User: The target is a DUF309 domain-containing protein from Deinococcaceae, possibly just one domain of it, and the binder is an 80-residue minibinder.

Target sequence: MPENFGEALRAGARLFGRGEWWEAHEAWEGPWQRASGEERHFLQALILLAAALHKRWHHGSLTHRNFEKAGRYLDRLPPEYAGVDLRRLRAEVWEALHDPALRPQITPHASAPPPGQGATGVD

Starting binder: SSEEEAEKLAEDELKDAIADAALAAAKVIIEFFAEQGASPEEMEELRKFLKGVFSEAKKKYKLNDIDLFIDLDSEVKEAQ

Structure prediction before any mutation:
Amino acid sequence: MPENFGEALRAGARLFGRGEWWEAHEAWEGPWQRASGEERHFLQALILLAAALHKRWHHGSLTHRNFEKAGRYLDRLPPEYAGVDLRRLRAEVWEALHDPALRPQITPHASAPPPGQGATGVD
Amino acid sequence: SSEEEAEKLAEDELKDAIADAALAAAKVIIEFFAEQGASPEEMEELRKFLKGVFSEAKKKYKLNDIDLFIDLDSEVKEAQ
């Protein structure tokens, strides 16, 4: 089985949260190329959010083309995906596009239980 | 200043418009070859060709923006 979605998501999330947005997008690109459906839309949105922050702070762009594109993918997803609150993330990235000190955090599930039996902990 | 920020924004908007136009053209080409039954190998060669065109444009106009490559790869994937 190729490196699973959860491992790549968490690896890129750690990089993203440190402001290493170029590296975060690289961590997600492989899984994105193999993904389909909502998983692909989710990864594409994350890649575009990372690209938006990178372009803003490393290239000095004042437009938000990639953020707007990410929004179109986020609009097709439930408000939470893989443990990530997408509405909160979208809002936090918007704020970070205007404040270089902000570091939006992506906190996915540490591990997901198999289908058919929920996690032992109740949320 | 406000005037300097407006000029920078207009410049960035123009660069974004150029990138969007290039992507729109690439999308039409990709869709045409897919509709003509291009093989996965032919689609990969098309991707390499378009990526080369974008790379030269990016270098010439200093459009060092990773979203052009993300957009191109997404369009090729969606066409398959």

What is the site like?

Advisor: It is mostly helical. The target's Trp22, Trp32, Ile47, Leu48 and Ala51 offer nonpolar surface, while Arg40, Lys55, Arg65 and Lys69 supply positive charge. Binder helix 1 lies along the target loop from Gly60 to Thr63, and helix 3 rests against the target's helices. Every structure and every effect on binding here is computed, not measured.

User: Each round mutates the incumbent, the best binder so far. What does Leu9Ile do?

Advisor: Leu9, in helix 1, rests against target Leu62. The mutation is predicted to be harmless, and the starting design remains the incumbent. Isoleucine touches the same leucine, so a similarly sized hydrophobic side chain seems to serve equally well.

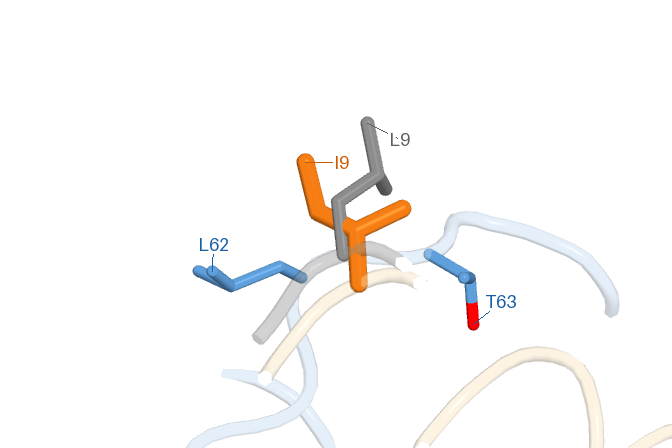
Leu9Ile is shown with the old side chain in gray, the new one in orange, and target Leu62 and Thr63 in blue. Throughout, dashed lines are the polar contacts of just the one model drawn; the description keeps to bonds found in a majority of the models.

User: And Asp16Glu?

Advisor: Asp16, in helix 1, forms a salt bridge with target Lys55, hydrogen-bonds to Thr63 and lies against Thr63 and Arg65. Predicted affinity decreases sharply, so Asp16 stays. The variant cannot be placed reliably on the target. Since the charge is unchanged, the extra methylene probably pushes the carboxylate out of position.

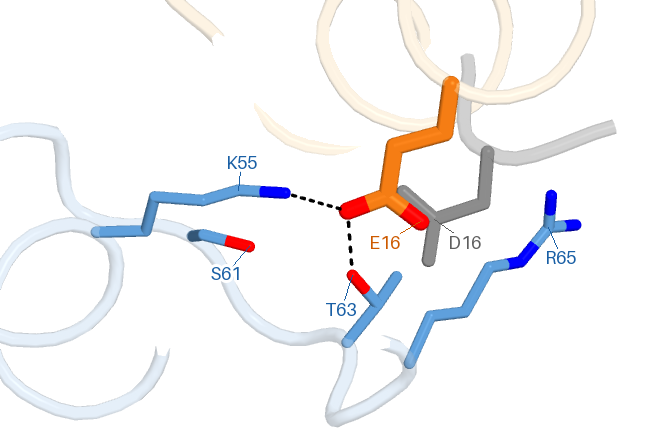
Asp16Glu appears with target Lys55, Ser61, Thr63 and Arg65.

User: What about Asp12Met?

Advisor: Asp12, a helical turn earlier, touches target Ser61 and hydrogen-bonds to the backbone of Leu62. This mutation is predicted to be very harmful and is dropped. No dependable binding arrangement emerges, plausibly because methionine cannot replace the carboxylate's hold on the loop backbone.

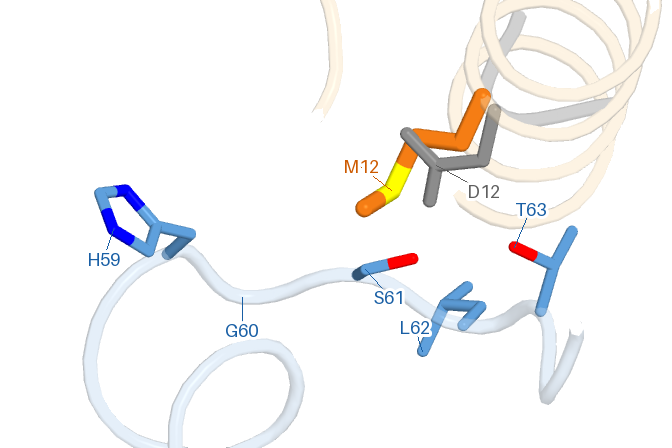
Asp12Met is laid onto the incumbent's pose beside the target stretch from His59 to Thr63.

User: How does Asp71Tyr fare?

Advisor: Asp71, in helix 3, forms a salt bridge with target Lys69. Predicted affinity is about the same, and the incumbent stands. Tyrosine finds no lasting partner, while binder Asp16 gains a backbone hydrogen bond with target Arg65. The lost bridge may be worth little, or the new bond may offset it.

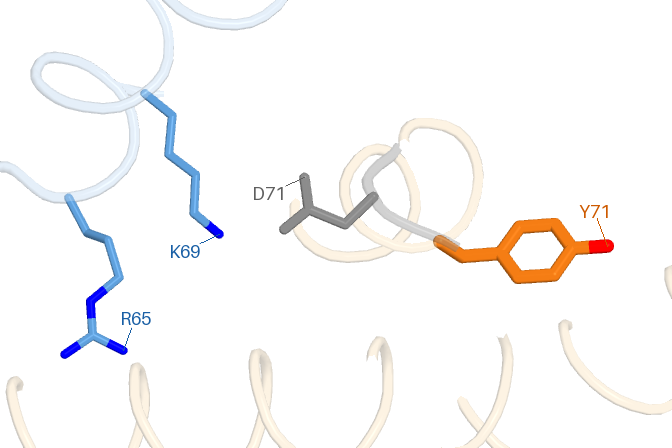
Asp71Tyr is drawn with target Arg65 and Lys69.

User: What happens with Asp16Trp?

Advisor: This replaces the aspartate that engages target Lys55, Thr63 and Arg65. A large decrease in predicted affinity follows, and the incumbent is kept. The binder's placement becomes uncertain. Tryptophan removes the charge and adds a bulky ring, and either could disrupt this polar cluster.

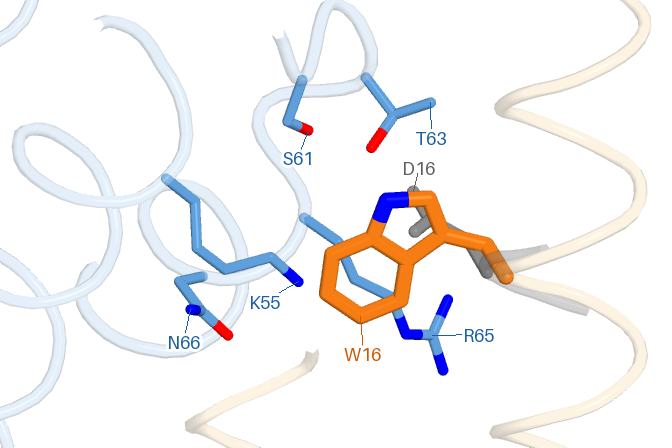
Asp16Trp is shown among target Lys55, Ser61, Thr63, Arg65 and Asn66.

User: And Ala6Glu?

Advisor: Ala6 sits in helix 1 without a persistent target contact. The change is predicted to be harmless, but it is not carried forward. Glutamate makes no regular contact either, which probably explains the indifference.

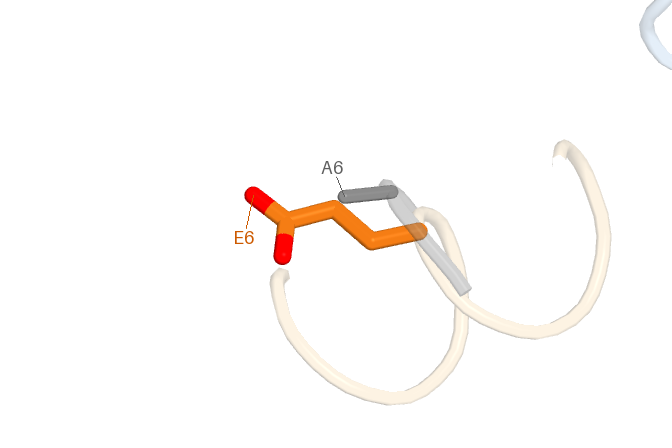
Ala6Glu is shown with no target residue near enough to draw.

User: What does Asp65Glu do?

Advisor: Binder Asp65, in the loop before helix 3, pairs with target Lys55. Predicted affinity holds steady, leaving the incumbent in place. Glutamate loses that salt bridge and only grazes target Trp22, but binder Asp67 picks up Lys55 and a hydrogen bond to target Asn66. The neighboring acid appears to compensate.

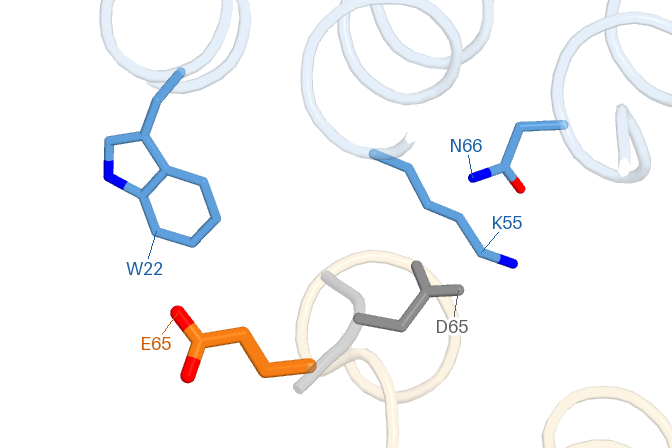
Asp65Glu appears with target Trp22, Lys55 and Asn66.

User: How about Asp12Glu?

Advisor: Asp12 is the helix 1 residue touching target Ser61 and bonding to the Leu62 backbone. Predicted affinity decreases greatly, so aspartate is retained. The variant has no trustworthy docked position. Together with the methionine result, this suggests that the loop needs a hydrogen-bond acceptor at aspartate's shorter reach.

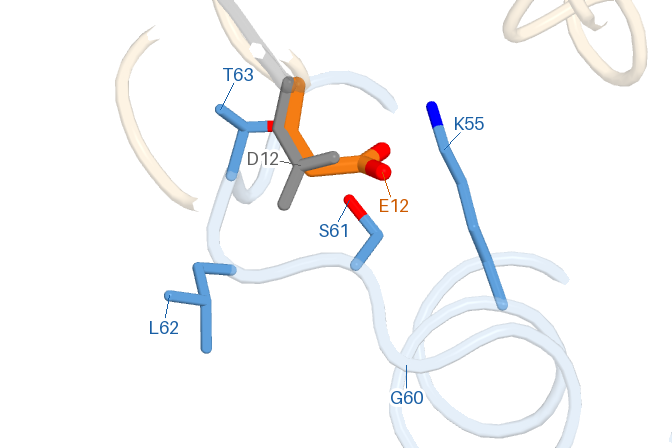
Asp12Glu is overlaid on the incumbent's pose near target Lys55 and the loop from Gly60 to Thr63.

User: What comes of Asp67Thr?

Advisor: Asp67, in helix 3, makes a salt bridge with target Arg65 and touches Asn66. The mutation is predicted to be harmless, and the incumbent is unchanged. Threonine meets target Leu48 and hydrogen-bonds to Asn66, so its methyl and hydroxyl groups may repay the lost charge pair.

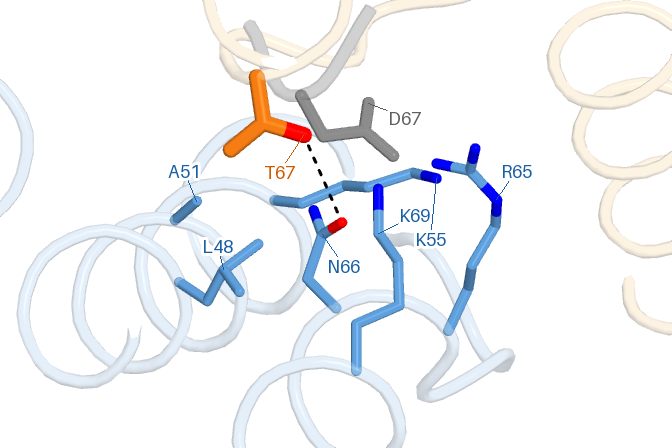
Asp67Thr is drawn with target Leu48, Ala51, Lys55, Arg65, Asn66 and Lys69.

User: And Asp16Ser?

Advisor: Here a smaller residue replaces the aspartate linking target Lys55, Thr63 and Arg65. It is predicted to be strongly harmful and is discarded. The modelled complex is too uncertain to read contacts from. With glutamate, tryptophan and serine all disfavored, position 16 seems to need both aspartate's charge and its length.

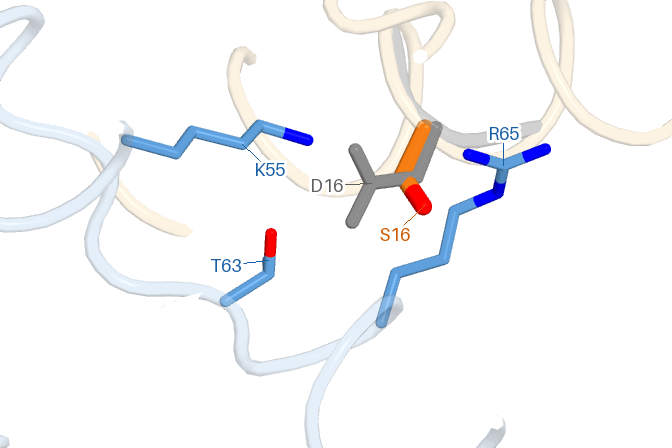
Asp16Ser is laid onto the incumbent's pose with target Lys55, Thr63 and Arg65.

User: What about Asn64Leu?

Advisor: Asn64, in the binder loop, leans on target His59. Predicted affinity hardly moves, so asparagine stays. The binder shifts, and leucine settles against target Trp22 and Ala51. Meanwhile binder Ile66 loses Trp22, and binder Lys77 loses its hydrogen bond to the target's Gln33 backbone. The gains and losses seem to cancel.

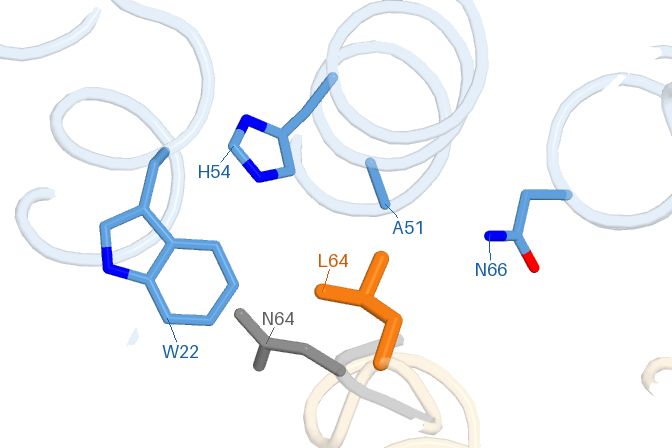
Asn64Leu is shown with the old binder laid onto the new pose, near target Trp22, Ala51, His54 and Asn66.

User: How does Ser74Met do?

Advisor: Ser74, in helix 3, lies against target Trp32. This round leaves predicted affinity about level and the incumbent as it is. Methionine also touches Trp32, and binder Asp67 gains a salt bridge to target Lys55 and a hydrogen bond to Asn66. There is apparently room for a longer, flexible side chain, though no net benefit.

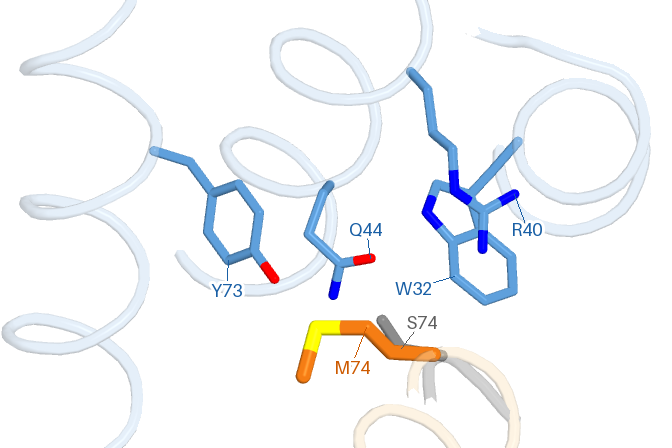
Ser74Met appears with target Trp32, Arg40, Gln44 and Tyr73.

User: And Ile70Gln?

Advisor: Ile70, in helix 3, makes a hydrophobic contact with target Ile47. Predicted affinity increases greatly, and this variant becomes the incumbent. Glutamine keeps Ile47, reaches target Trp32 and hydrogen-bonds to target Gln44. Elsewhere, binder Asp65 gains a salt bridge with target Arg65, and binder Asp67 meets target Leu48. Glutamine probably suits this mixed surface because its methylenes cover nonpolar groups while its amide finds a polar partner, which isoleucine cannot do.

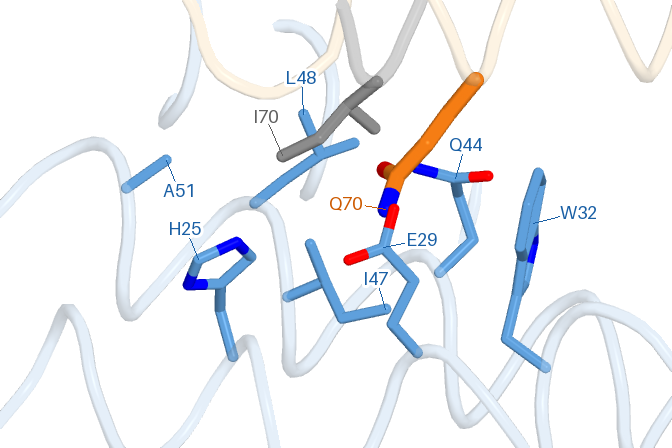
Ile70Gln is drawn among target residues including Trp32, Gln44, Ile47 and Leu48.

User: What does Leu9Phe do on that background?

Advisor: Leu9 still rests on target Leu62. The mutation is predicted to be very harmful, so leucine remains. Phenylalanine touches target Leu62 and Thr63, and binder Asp71 gains a salt bridge to target Arg65, but binder Asp67 loses Leu48. These contacts do not readily explain so large a drop. Since isoleucine is tolerated in the starting design, the ring's bulk may disturb how the binder sits.

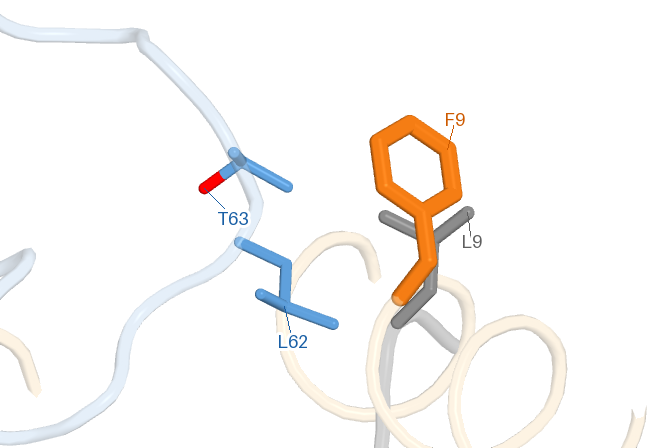
Leu9Phe is shown beside target Leu62 and Thr63.

User: How about Gln70Asn?

Advisor: Gln70 contacts target Trp32 and Ile47 and hydrogen-bonds to Gln44. Predicted affinity decreases steeply, and glutamine is kept. Asparagine merely brushes target Glu29, Trp32 and Ile47, with no bond to Gln44, although binder Asp67 gains contact with target Asn66. The amide is the same, so the likely problem is a reach one methylene too short.

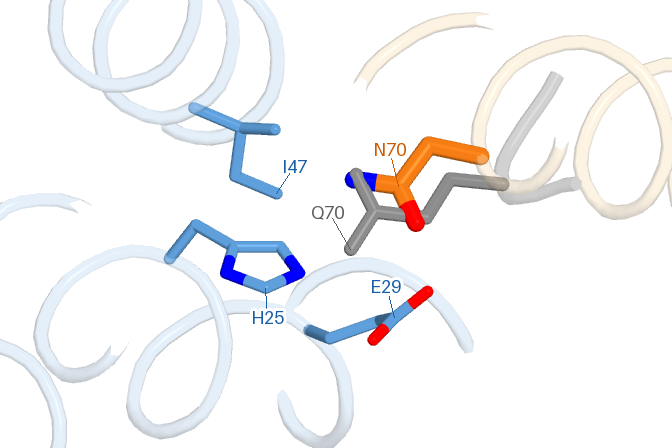
Gln70Asn appears with the old binder laid onto the new pose, near target His25, Glu29 and Ile47.

User: And Asp71Glu?

Advisor: Asp71 pairs with target Lys69. Lengthening it is predicted to be harmless, without displacing the incumbent. Glutamate lies against Lys69 and forms salt bridges with both it and target Arg65. As with tyrosine, changing the salt bridges here matters little, perhaps because water competes for these charges.

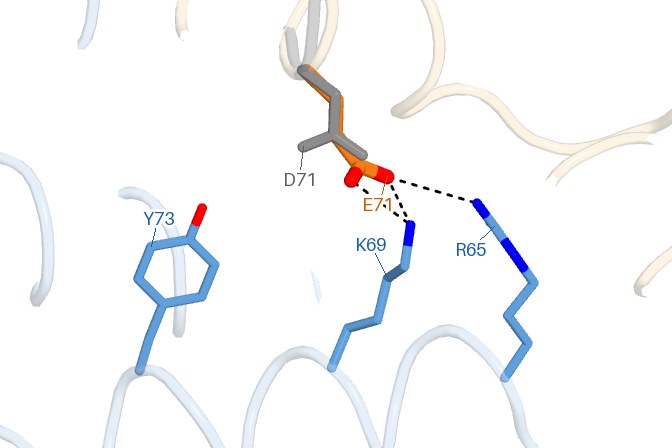
Asp71Glu is drawn with target Arg65, Lys69 and Tyr73.

User: What happens with Arg47Leu?

Advisor: Binder Arg47 is in helix 2 and has no sustained contact with the target. The mutation is predicted to be helpful, and it joins Gln70 in a new incumbent. Leucine has no such contact either, so the interface does not explain the gain. An effect on the binder's own helical packing is possible, but that is a guess.

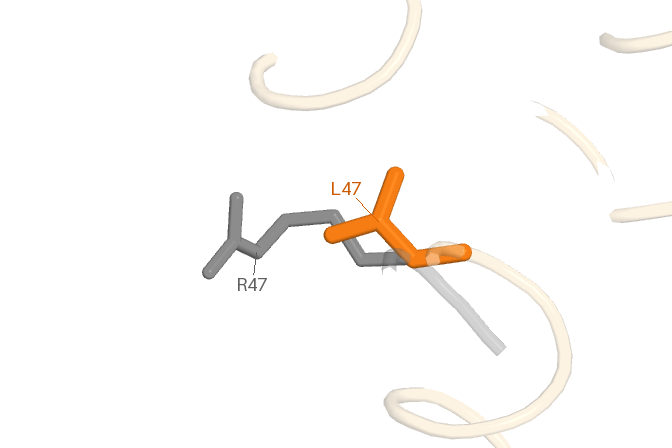
Arg47Leu is shown with no target residue within drawing distance.

User: What about Ser74Ala?

Advisor: In this incumbent, Ser74 hydrogen-bonds to target Arg40. Predicted affinity decreases markedly, so serine stays. Alanine only skims target Trp32, Arg40 and Tyr73. Binder Gln70, Asp73 and Lys77 gain contacts with target Ile47, Trp32 and Arg40 respectively, while binder Asp12, Asp65 and Asp67 lose theirs with target Thr63, Lys55 and Lys69. Losing the hydroxyl may let the binder settle differently. Methionine also lacks one, but its neutral result comes from the starting design, where the Arg40 bond is absent and methionine keeps the Trp32 contact.

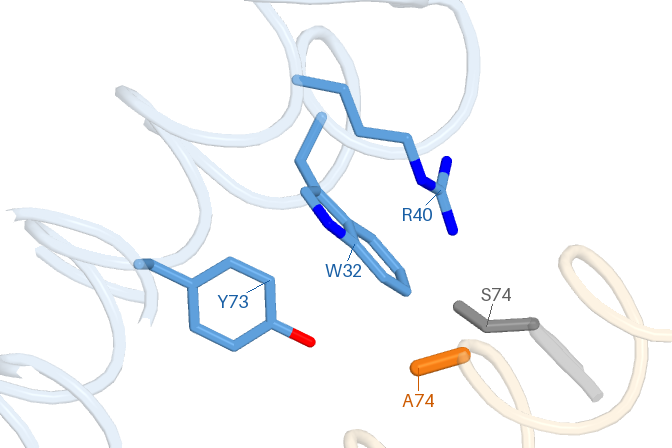
Ser74Ala appears with target Trp32, Arg40 and Tyr73.

User: And Asp67Trp?

Advisor: Asp67 now forms salt bridges with target Arg65 and Lys69, hydrogen-bonds to Asn66, and lies against Leu48 and Lys69. Tryptophan is predicted to be highly harmful and is not adopted. It touches and hydrogen-bonds to Asn66 but loses the other partners, while binder Lys8 gains a bond to the target's Gly60 backbone. Uncharged threonine is tolerated in the starting design, so bulk is a likely cause, perhaps compounded by the lost salt bridges.

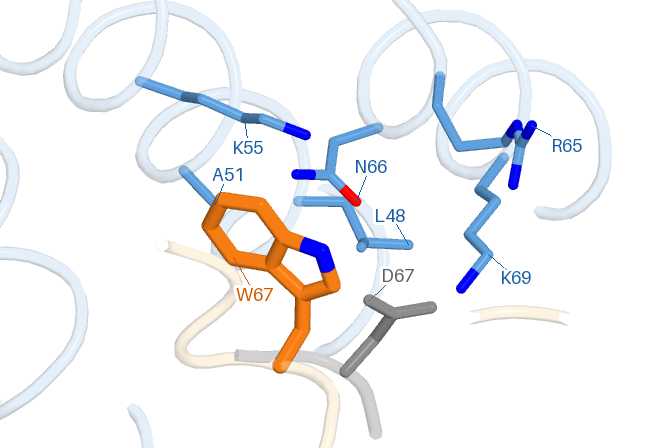
Asp67Trp is shown among target Leu48, Ala51, Lys55, Arg65, Asn66 and Lys69.

User: Which design comes out best overall?

Advisor: The one carrying Ile70Gln and Arg47Leu. Its predicted affinity is far above that of the starting design, and its interface is modelled with confidence.

Final binder: SSEEEAEKLAEDELKDAIADAALAAAKVIIEFFAEQGASPEEMEELLKFLKGVFSEAKKKYKLNDIDLFQDLDSEVKEAQ

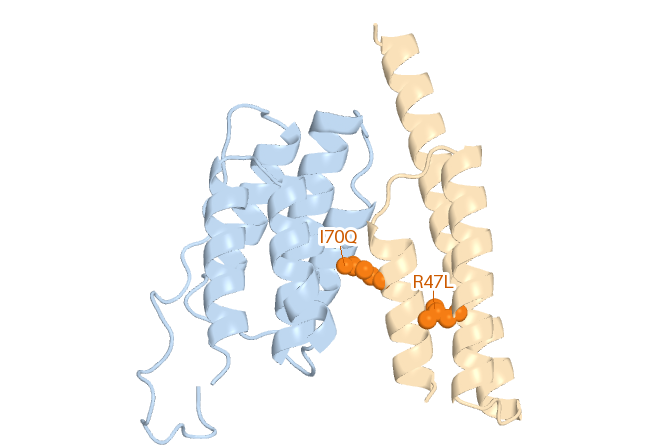
The whole final complex shows the target in pale blue and the binder in pale orange, with the side chains from Arg47Leu and Ile70Gln as orange spheres.

User: So what does this target want from a binder?

Advisor: The predictions favor two short acidic anchors on binder helix 1: Asp12 for the backbone of target Leu62, and Asp16 for target Lys55 and Thr63. Even glutamate is a poor substitute at either. Nearby, position 9 favors a medium aliphatic side chain against target Leu62.

On helix 3, they favor glutamine at position 70, long enough to lie against target Trp32 and hydrogen-bond to Gln44. In the final design, binder Ser74 offers a hydroxyl to target Arg40, and the compact Asp67 fits among target Leu48, Arg65, Asn66 and Lys69. Away from the interface, leucine is preferred over arginine at binder position 47, for unclear reasons.

Binder positions 6, 64, 65 and 71 accept the substitutions tried without a predicted gain, so an added contact need not mean a better design. The predictions argue against replacing Asp12 or Asp16, putting bulky aromatics at 9 or 67, shortening Gln70, or trimming Ser74 to alanine.